A histidine on a loop of the target sits where the two chains of this antibody meet, contacted by heavy and light chain alike. The target is a response regulatory domain-containing protein from Sphingomonadaceae, possibly just one domain of it, and the binder is an antibody Fv. Every structure and binding effect here is computed, not measured.

Target: MSDALENKHVLIVEDEYFIASDLKKSLAAKGAHIVGPVGDLVGGLRLADSERVDAAILDVNLGGSNSYPLADRLAEREVPHIFVTGYDGWSMPEQYQHTPRISKPFCVTQVIKMIEDLFETGSP

Starting binder: VH: QVQLQQSGAELMKPGASVKISCKATGYNFNRYAIEWVKQRPGHGLEWIGEIIIVFGIAHYNEKFKGKATFTADKSSNTAYMQLSSLTSEDSAVYYCARRRIWSRKGFDYWGQGTSVTVSS VL: DIKMTQSPSSMYASLGERVTITCKASQDINDYLNWFQQKPGKSPKTLIYRADNLADGVPSRFSGSGSGQDYSLTISSLEYEDMGIYYCLQYYSASSTFGSGTKLEIK

Modelled complex:
Amino acid sequence: MSDALENKHVLIVEDEYFIASDLKKSLAAKGAHIVGPVGDLVGGLRLADSERVDAAILDVNLGGSNSYPLADRLAEREVPHIFVTGYDGWSMPEQYQHTPRISKPFCVTQVIKMIEDLFETGSP
Amino acid sequence: QVQLQQSGAELMKPGASVKISCKATGYNFNRYAIEWVKQRPGHGLEWIGEIIIVFGIAHYNEKFKGKATFTADKSSNTAYMQLSSLTSEDSAVYYCARRRIWSRKGFDYWGQGTSVTVSS
Amino acid sequence: DIKMTQSPSSMYASLGERVTITCKASQDINDYLNWFQQKPGKSPKTLIYRADNLADGVPSRFSGSGSGQDYSLTISSLEYEDMGIYYCLQYYSASSTFGSGTKLEIK
């Protein structure tokens, strides 16, 4: 496997503890620096503003809120992000339907591969 | 600098298929979608669809589902559109354009166009 | 699909005149709007992105405005080289749509 994630800063915003922990462990094993994880929108926005973020993994549903304001913030900085969601993509507002997403339940290796693809050597 | 170079003009028979290429240079191909646009003589611009390069995810205008198919070769920085079952209605100039993913910027650069003529 | 109603379909204007072209979206598109210029025999050229941001290399006489469903392109002082067809595009939804175009001719 490539070293694509070496020294990359990946933000995880996910309110389900075991999912967040599994993503963190798996990405860190690939050399990524993990920002978070955090389980709420306010924490995610704070981290996005204060930390270097090279890519993000965003759960759509964060309990009493959603991650769309954070996705907007990341898009203003042109920071790559993917959604993970328990819902059909048809329930997402039209402006977020361009953003790549993975349905829960998912294989962590699928998410890792998607994040690696963003940083593959040989891209300009 | 940034360039989208399309393949040359095509003269096709009805019922055939054609594959148009769009070669990208001067930028990070994986951070963009390639947009495909149709323009018939005397008509405006019509969006066919897009392909998100990094993941190979395509979105199609419903009108063109079954007509157009998008692919990309990341190693050659080239996107392709295949048009199947050609009719005279497919005679047009076809453009590729790029759109930055994870951005509020729209289409920013266009290819030079590829003329497809379907003769009877 | 989000419909883009562009007007006028064609117009004549004099050199130095202020020209305004409009697009109305069938729903709020949150400023996800491009304006393009197409000269005869040429590919489209991007003028405006995000409703009111001037693309690189575009003369400052071009400006975009509007929000929600209603958007405008203005040429503050028309020049001969501005003749052509102008299109708007919404890229808010995954299924982008163009306006029908405005042909601008100089008297």

Binder residues carry H: or L: for heavy or light and are numbered sequentially along each chain. Unprefixed residues, such as that histidine, H98, belong to the target. Each design is compared with the baseline, the best one so far.

The predicted outcome of H:N28H/H:R31L/H:I52P is a less stable complex. In CDR-H1, H:H28 loses the packing on P124, while H:L31 rests on L118 without the arginine's hydrogen bond to that backbone. H:P52 in CDR-H2 only grazes H98, as the isoleucine did. Polar contacts form elsewhere, but H:F55 slips off I82 and L118. Lost hydrophobic packing may be the cost, though no single replacement can be blamed.

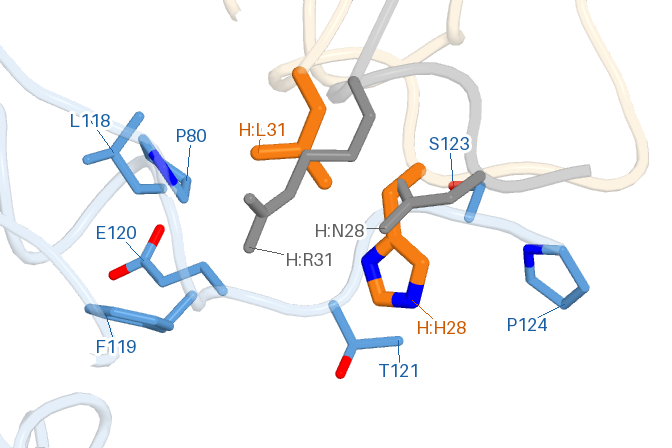
H:N28H and H:R31L near P80, L118 and P124, with old side chains gray, new ones orange and target residues blue. Dashes in these pictures mark polar contacts in a single prediction; the discussion ignores those that don't recur across predictions.

The binder with H:N28D is predicted to outbind the baseline. The aspartate gives up P124 and finds no steady partner, while a salt bridge appears far away between L:R50 and E76. The local contacts don't explain the gain. H:D28 joins the baseline.

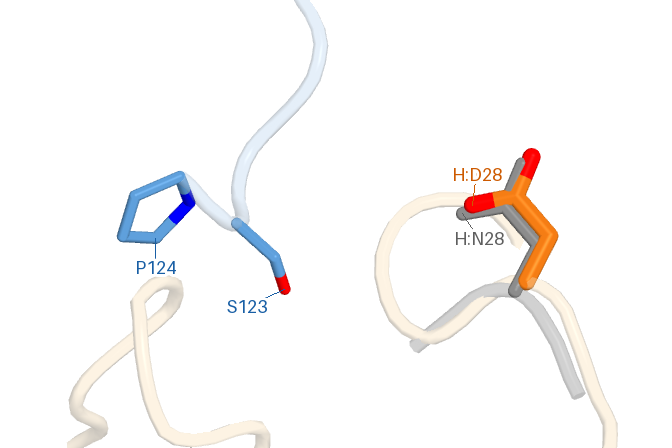
H:N28D beside S123 and P124.

L:S96W is a computed gain for binding. This CDR-L3 serine had no lasting contact, whereas tryptophan both packs against H98 and hydrogen-bonds to it. The framework residue H:W47 now meets H98 too, and H:I52 reaches P100, although two light-chain contacts with E94 disappear. The large ring probably fills spare room around the histidine. It is carried forward.

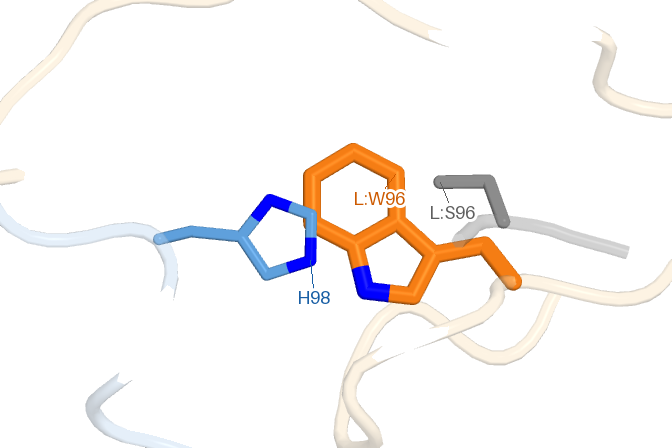
L:S96W beside H98.

With L:Y92E present, the binder's hold is expected to loosen. The CDR-L3 tyrosine lay against Q95 and hydrogen-bonded to it, and glutamate keeps only the packing. Two CDR-H3 contacts with E78 also go. A negative charge plausibly suits this spot poorly, with E94 next door.

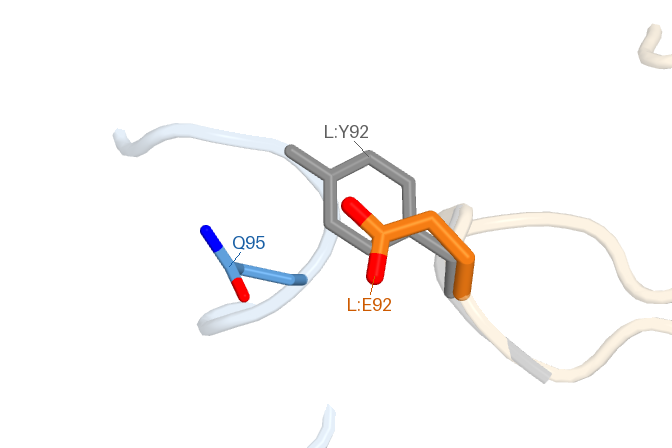
L:Y92E beside Q95.

In the H:R31K/H:R104H/L:A94L variant, modelled recognition of the target is poorer. H:K31 preserves the bond to the L118 backbone, and L:L94 preserves the alanine's backbone bonds to E94 and H98. The clearest change is in CDR-H3, where H:H104 forfeits a salt bridge with E76 and just brushes A75. That makes it a suspect, but it isn't tested alone.

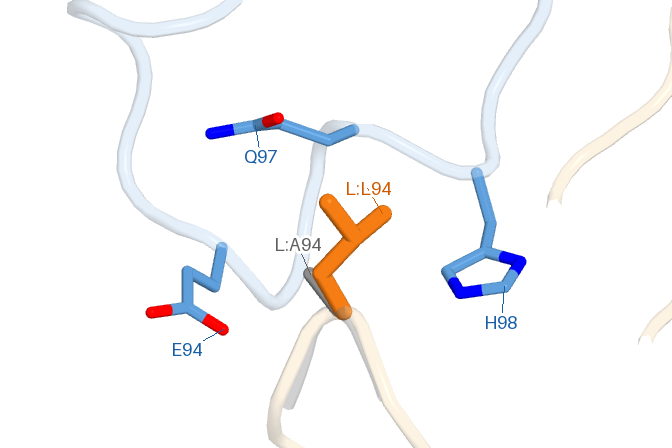
L:A94L among E94, Q97 and H98.

H:R104Y makes the binder bind about the same, by prediction. The salt bridge with E76 gives way to a ring packed against that residue. A positive charge therefore seems dispensable here, provided the side chain still engages the helix. The baseline keeps its arginine.

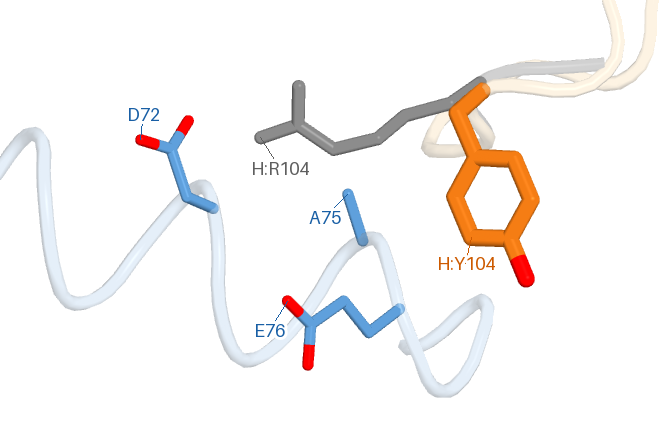
H:R104Y near D72, A75 and E76.

For H:S103G/L:A94L/L:W96F, the computed outcome is a far less stable complex. Glycine in CDR-H3 removes the serine's hydrogen bond to E78. L:L94 loses its backbone bonds to E94 and H98, and L:F96 packs on H98 but has no ring NH to donate. H:W47 and H:E50 lose their contacts with H98 as well. This broad unravelling around the histidine is a likely cause, though the replacements can't be separated.

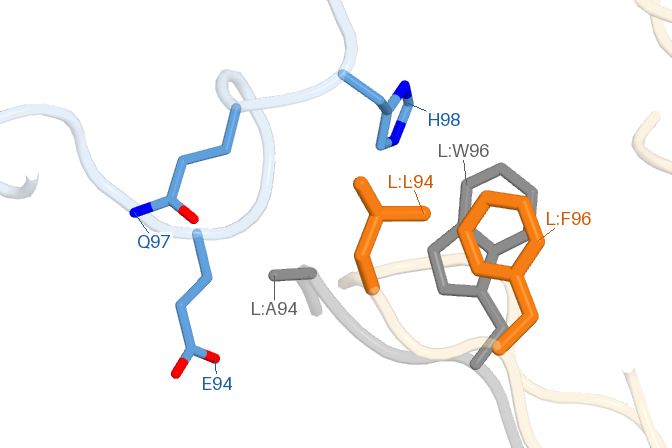
L:A94L and L:W96F with E94, Q97 and H98.

The binder with L:S93G should roughly match the baseline. The serine's packing on E94 is exchanged for a backbone hydrogen bond to H98, apparently an even trade. The serine stays.

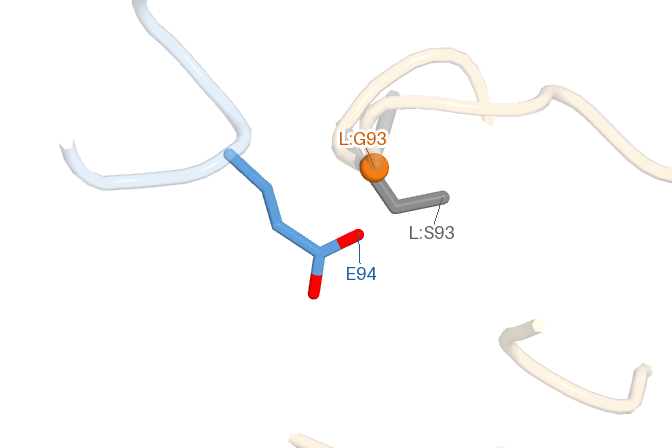
L:S93G beside E94.

L:A94L on its own is predicted to be about binding-neutral. The bonds to E94 and H98 come from the backbone, so leucine can make them just as alanine does, and it still packs on E94. L:W96 loses its hydrogen bond to H98 at no evident cost. Leucine alone thus seems unable to explain the two earlier setbacks that included it. The baseline retains alanine.

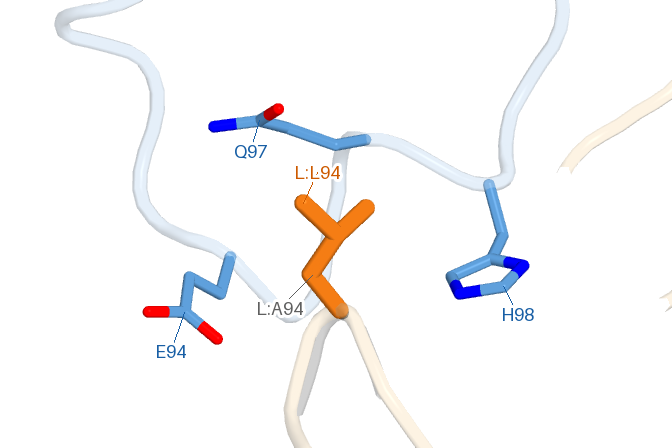
L:A94L alongside E94, Q97 and H98.

Given H:I52Q/H:S103G/H:R104Y, the modelled hold on the target tightens. H:Q52 trades packing on P100 for a hydrogen bond to the H98 backbone. H:G103 drops the bond to E78, while H:Y104 lies across A75 and E76 and bonds to the backbone of D72. H:N30 also picks up the backbones of D117 and E120, and the L:W96 hydrogen bond lapses.

The tyrosine was neutral alone, so the gain presumably needs one or both of its companions. Perhaps glycine lets the ring settle against the helix, or perhaps the glutamine does the work. All three enter the baseline.

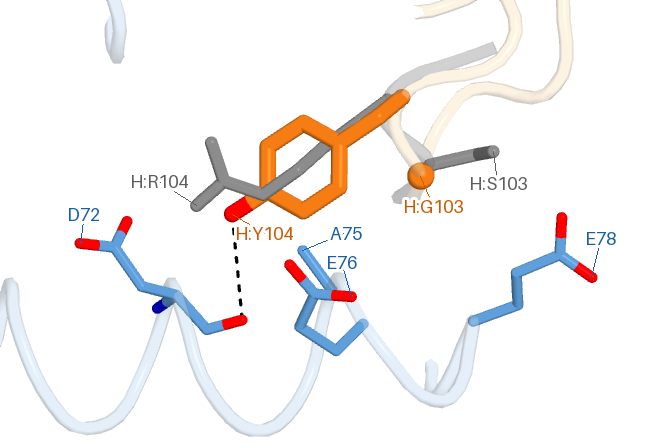
H:R104Y and H:S103G near D72, A75, E76 and E78.

In the L:S93T variant, predicted recognition is essentially intact. Threonine packs on E94 just as serine does, and its extra methyl adds no new partner. Together with the glycine result, this suggests a position tolerant of small residues. The baseline stands.

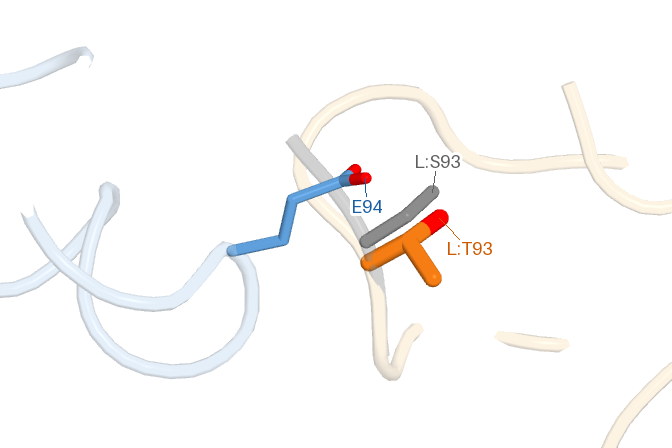
L:S93T beside E94.

H:V54K/H:R100T/L:Y92Q makes the binder bind worse in the model. H:K54 packs on D117 as valine did, forming no salt bridge despite the opposite charges. H:T100 hardly reaches E78, where arginine both packed and paired charges, and L:Q92 surrenders the tyrosine's grip on Q95. Either loss could matter, and the second echoes L:Y92E.

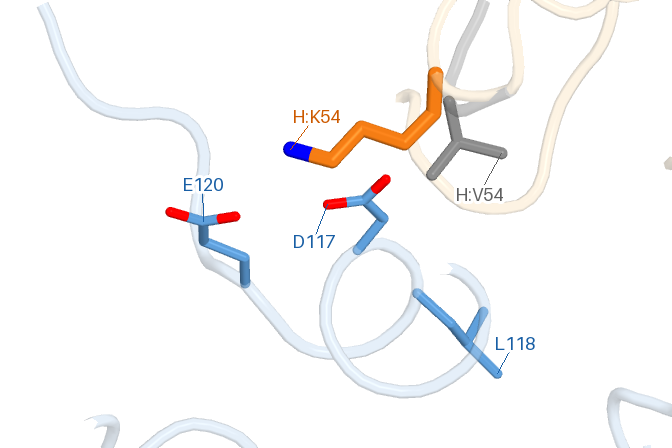
H:V54K near D117, L118 and E120.

The expected outcome of H:R100Y is a complex of about unchanged stability. The CDR-H3 salt bridge goes, but tyrosine still packs on E78 and hydrogen-bonds to its backbone. Reach may count for more than charge here, particularly as H:K105 also pairs with E78. The arginine remains.

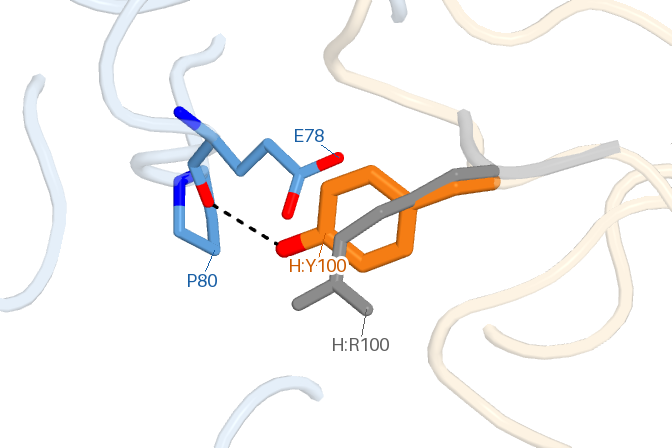
H:R100Y near E78 and P80.

The binder with L:W96L is predicted to underperform the baseline. Leucine scarcely meets H98, and H:H59 and H:N30 lose hydrogen bonds to the target's backbone. The baseline tryptophan was only packing on H98, so its broad ring is probably what is missed. Tryptophan stays.

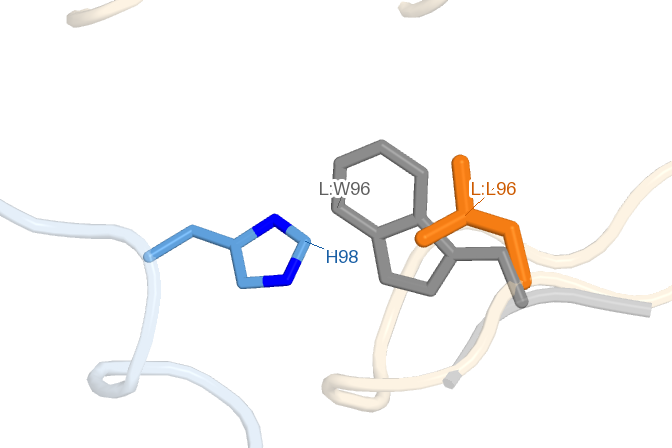
L:W96L beside H98.

The best design overall carries H:N28D/H:I52Q/H:S103G/H:R104Y/L:S96W. It is predicted to bind far better than the start, with a confidently modelled interface.

Final binder: VH: QVQLQQSGAELMKPGASVKISCKATGYDFNRYAIEWVKQRPGHGLEWIGEIQIVFGIAHYNEKFKGKATFTADKSSNTAYMQLSSLTSEDSAVYYCARRRIWGYKGFDYWGQGTSVTVSS VL: DIKMTQSPSSMYASLGERVTITCKASQDINDYLNWFQQKPGKSPKTLIYRADNLADGVPSRFSGSGSGQDYSLTISSLEYEDMGIYYCLQYYSASWTFGSGTKLEIK

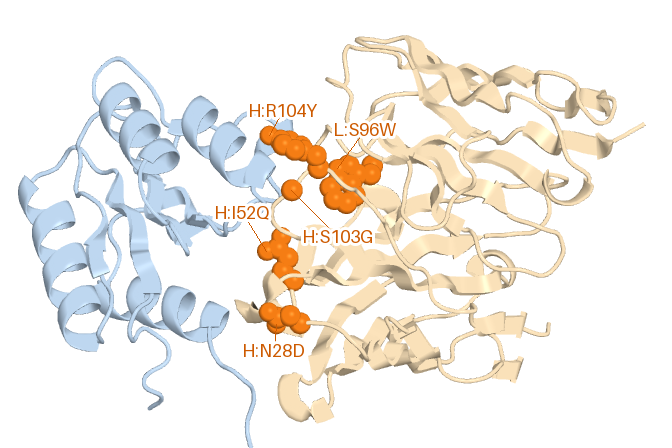
The whole final complex, with the target pale blue, the binder pale orange and side chains that differ from the start as orange spheres.

The predictions favor a binder that encloses H98, with a large ring at L:W96, packing from H:W47 and H:H59, and hydrogen bonds from H:E50, H:Q52 and the L:A94 backbone. Nearby, L:Y92 suits Q95, while L:S93 and L:A94 tolerate some change. Aromatic H:F55 and H:W102 cover the hydrophobic patch of P80, P100, M114 and L118, although neither was varied.

Along the acidic stretch, the models favor long side chains that stay in contact: arginine or tyrosine at H:100 for E78, and at H:104 for E76. The best version pairs H:Y104 with H:G103 and H:Q52, and keeps H:D28 for reasons the contacts leave open. The changes to avoid are shrinking L:W96, putting glutamate at L:92 and, less certainly, shortening the side chains that reach E76 and E78.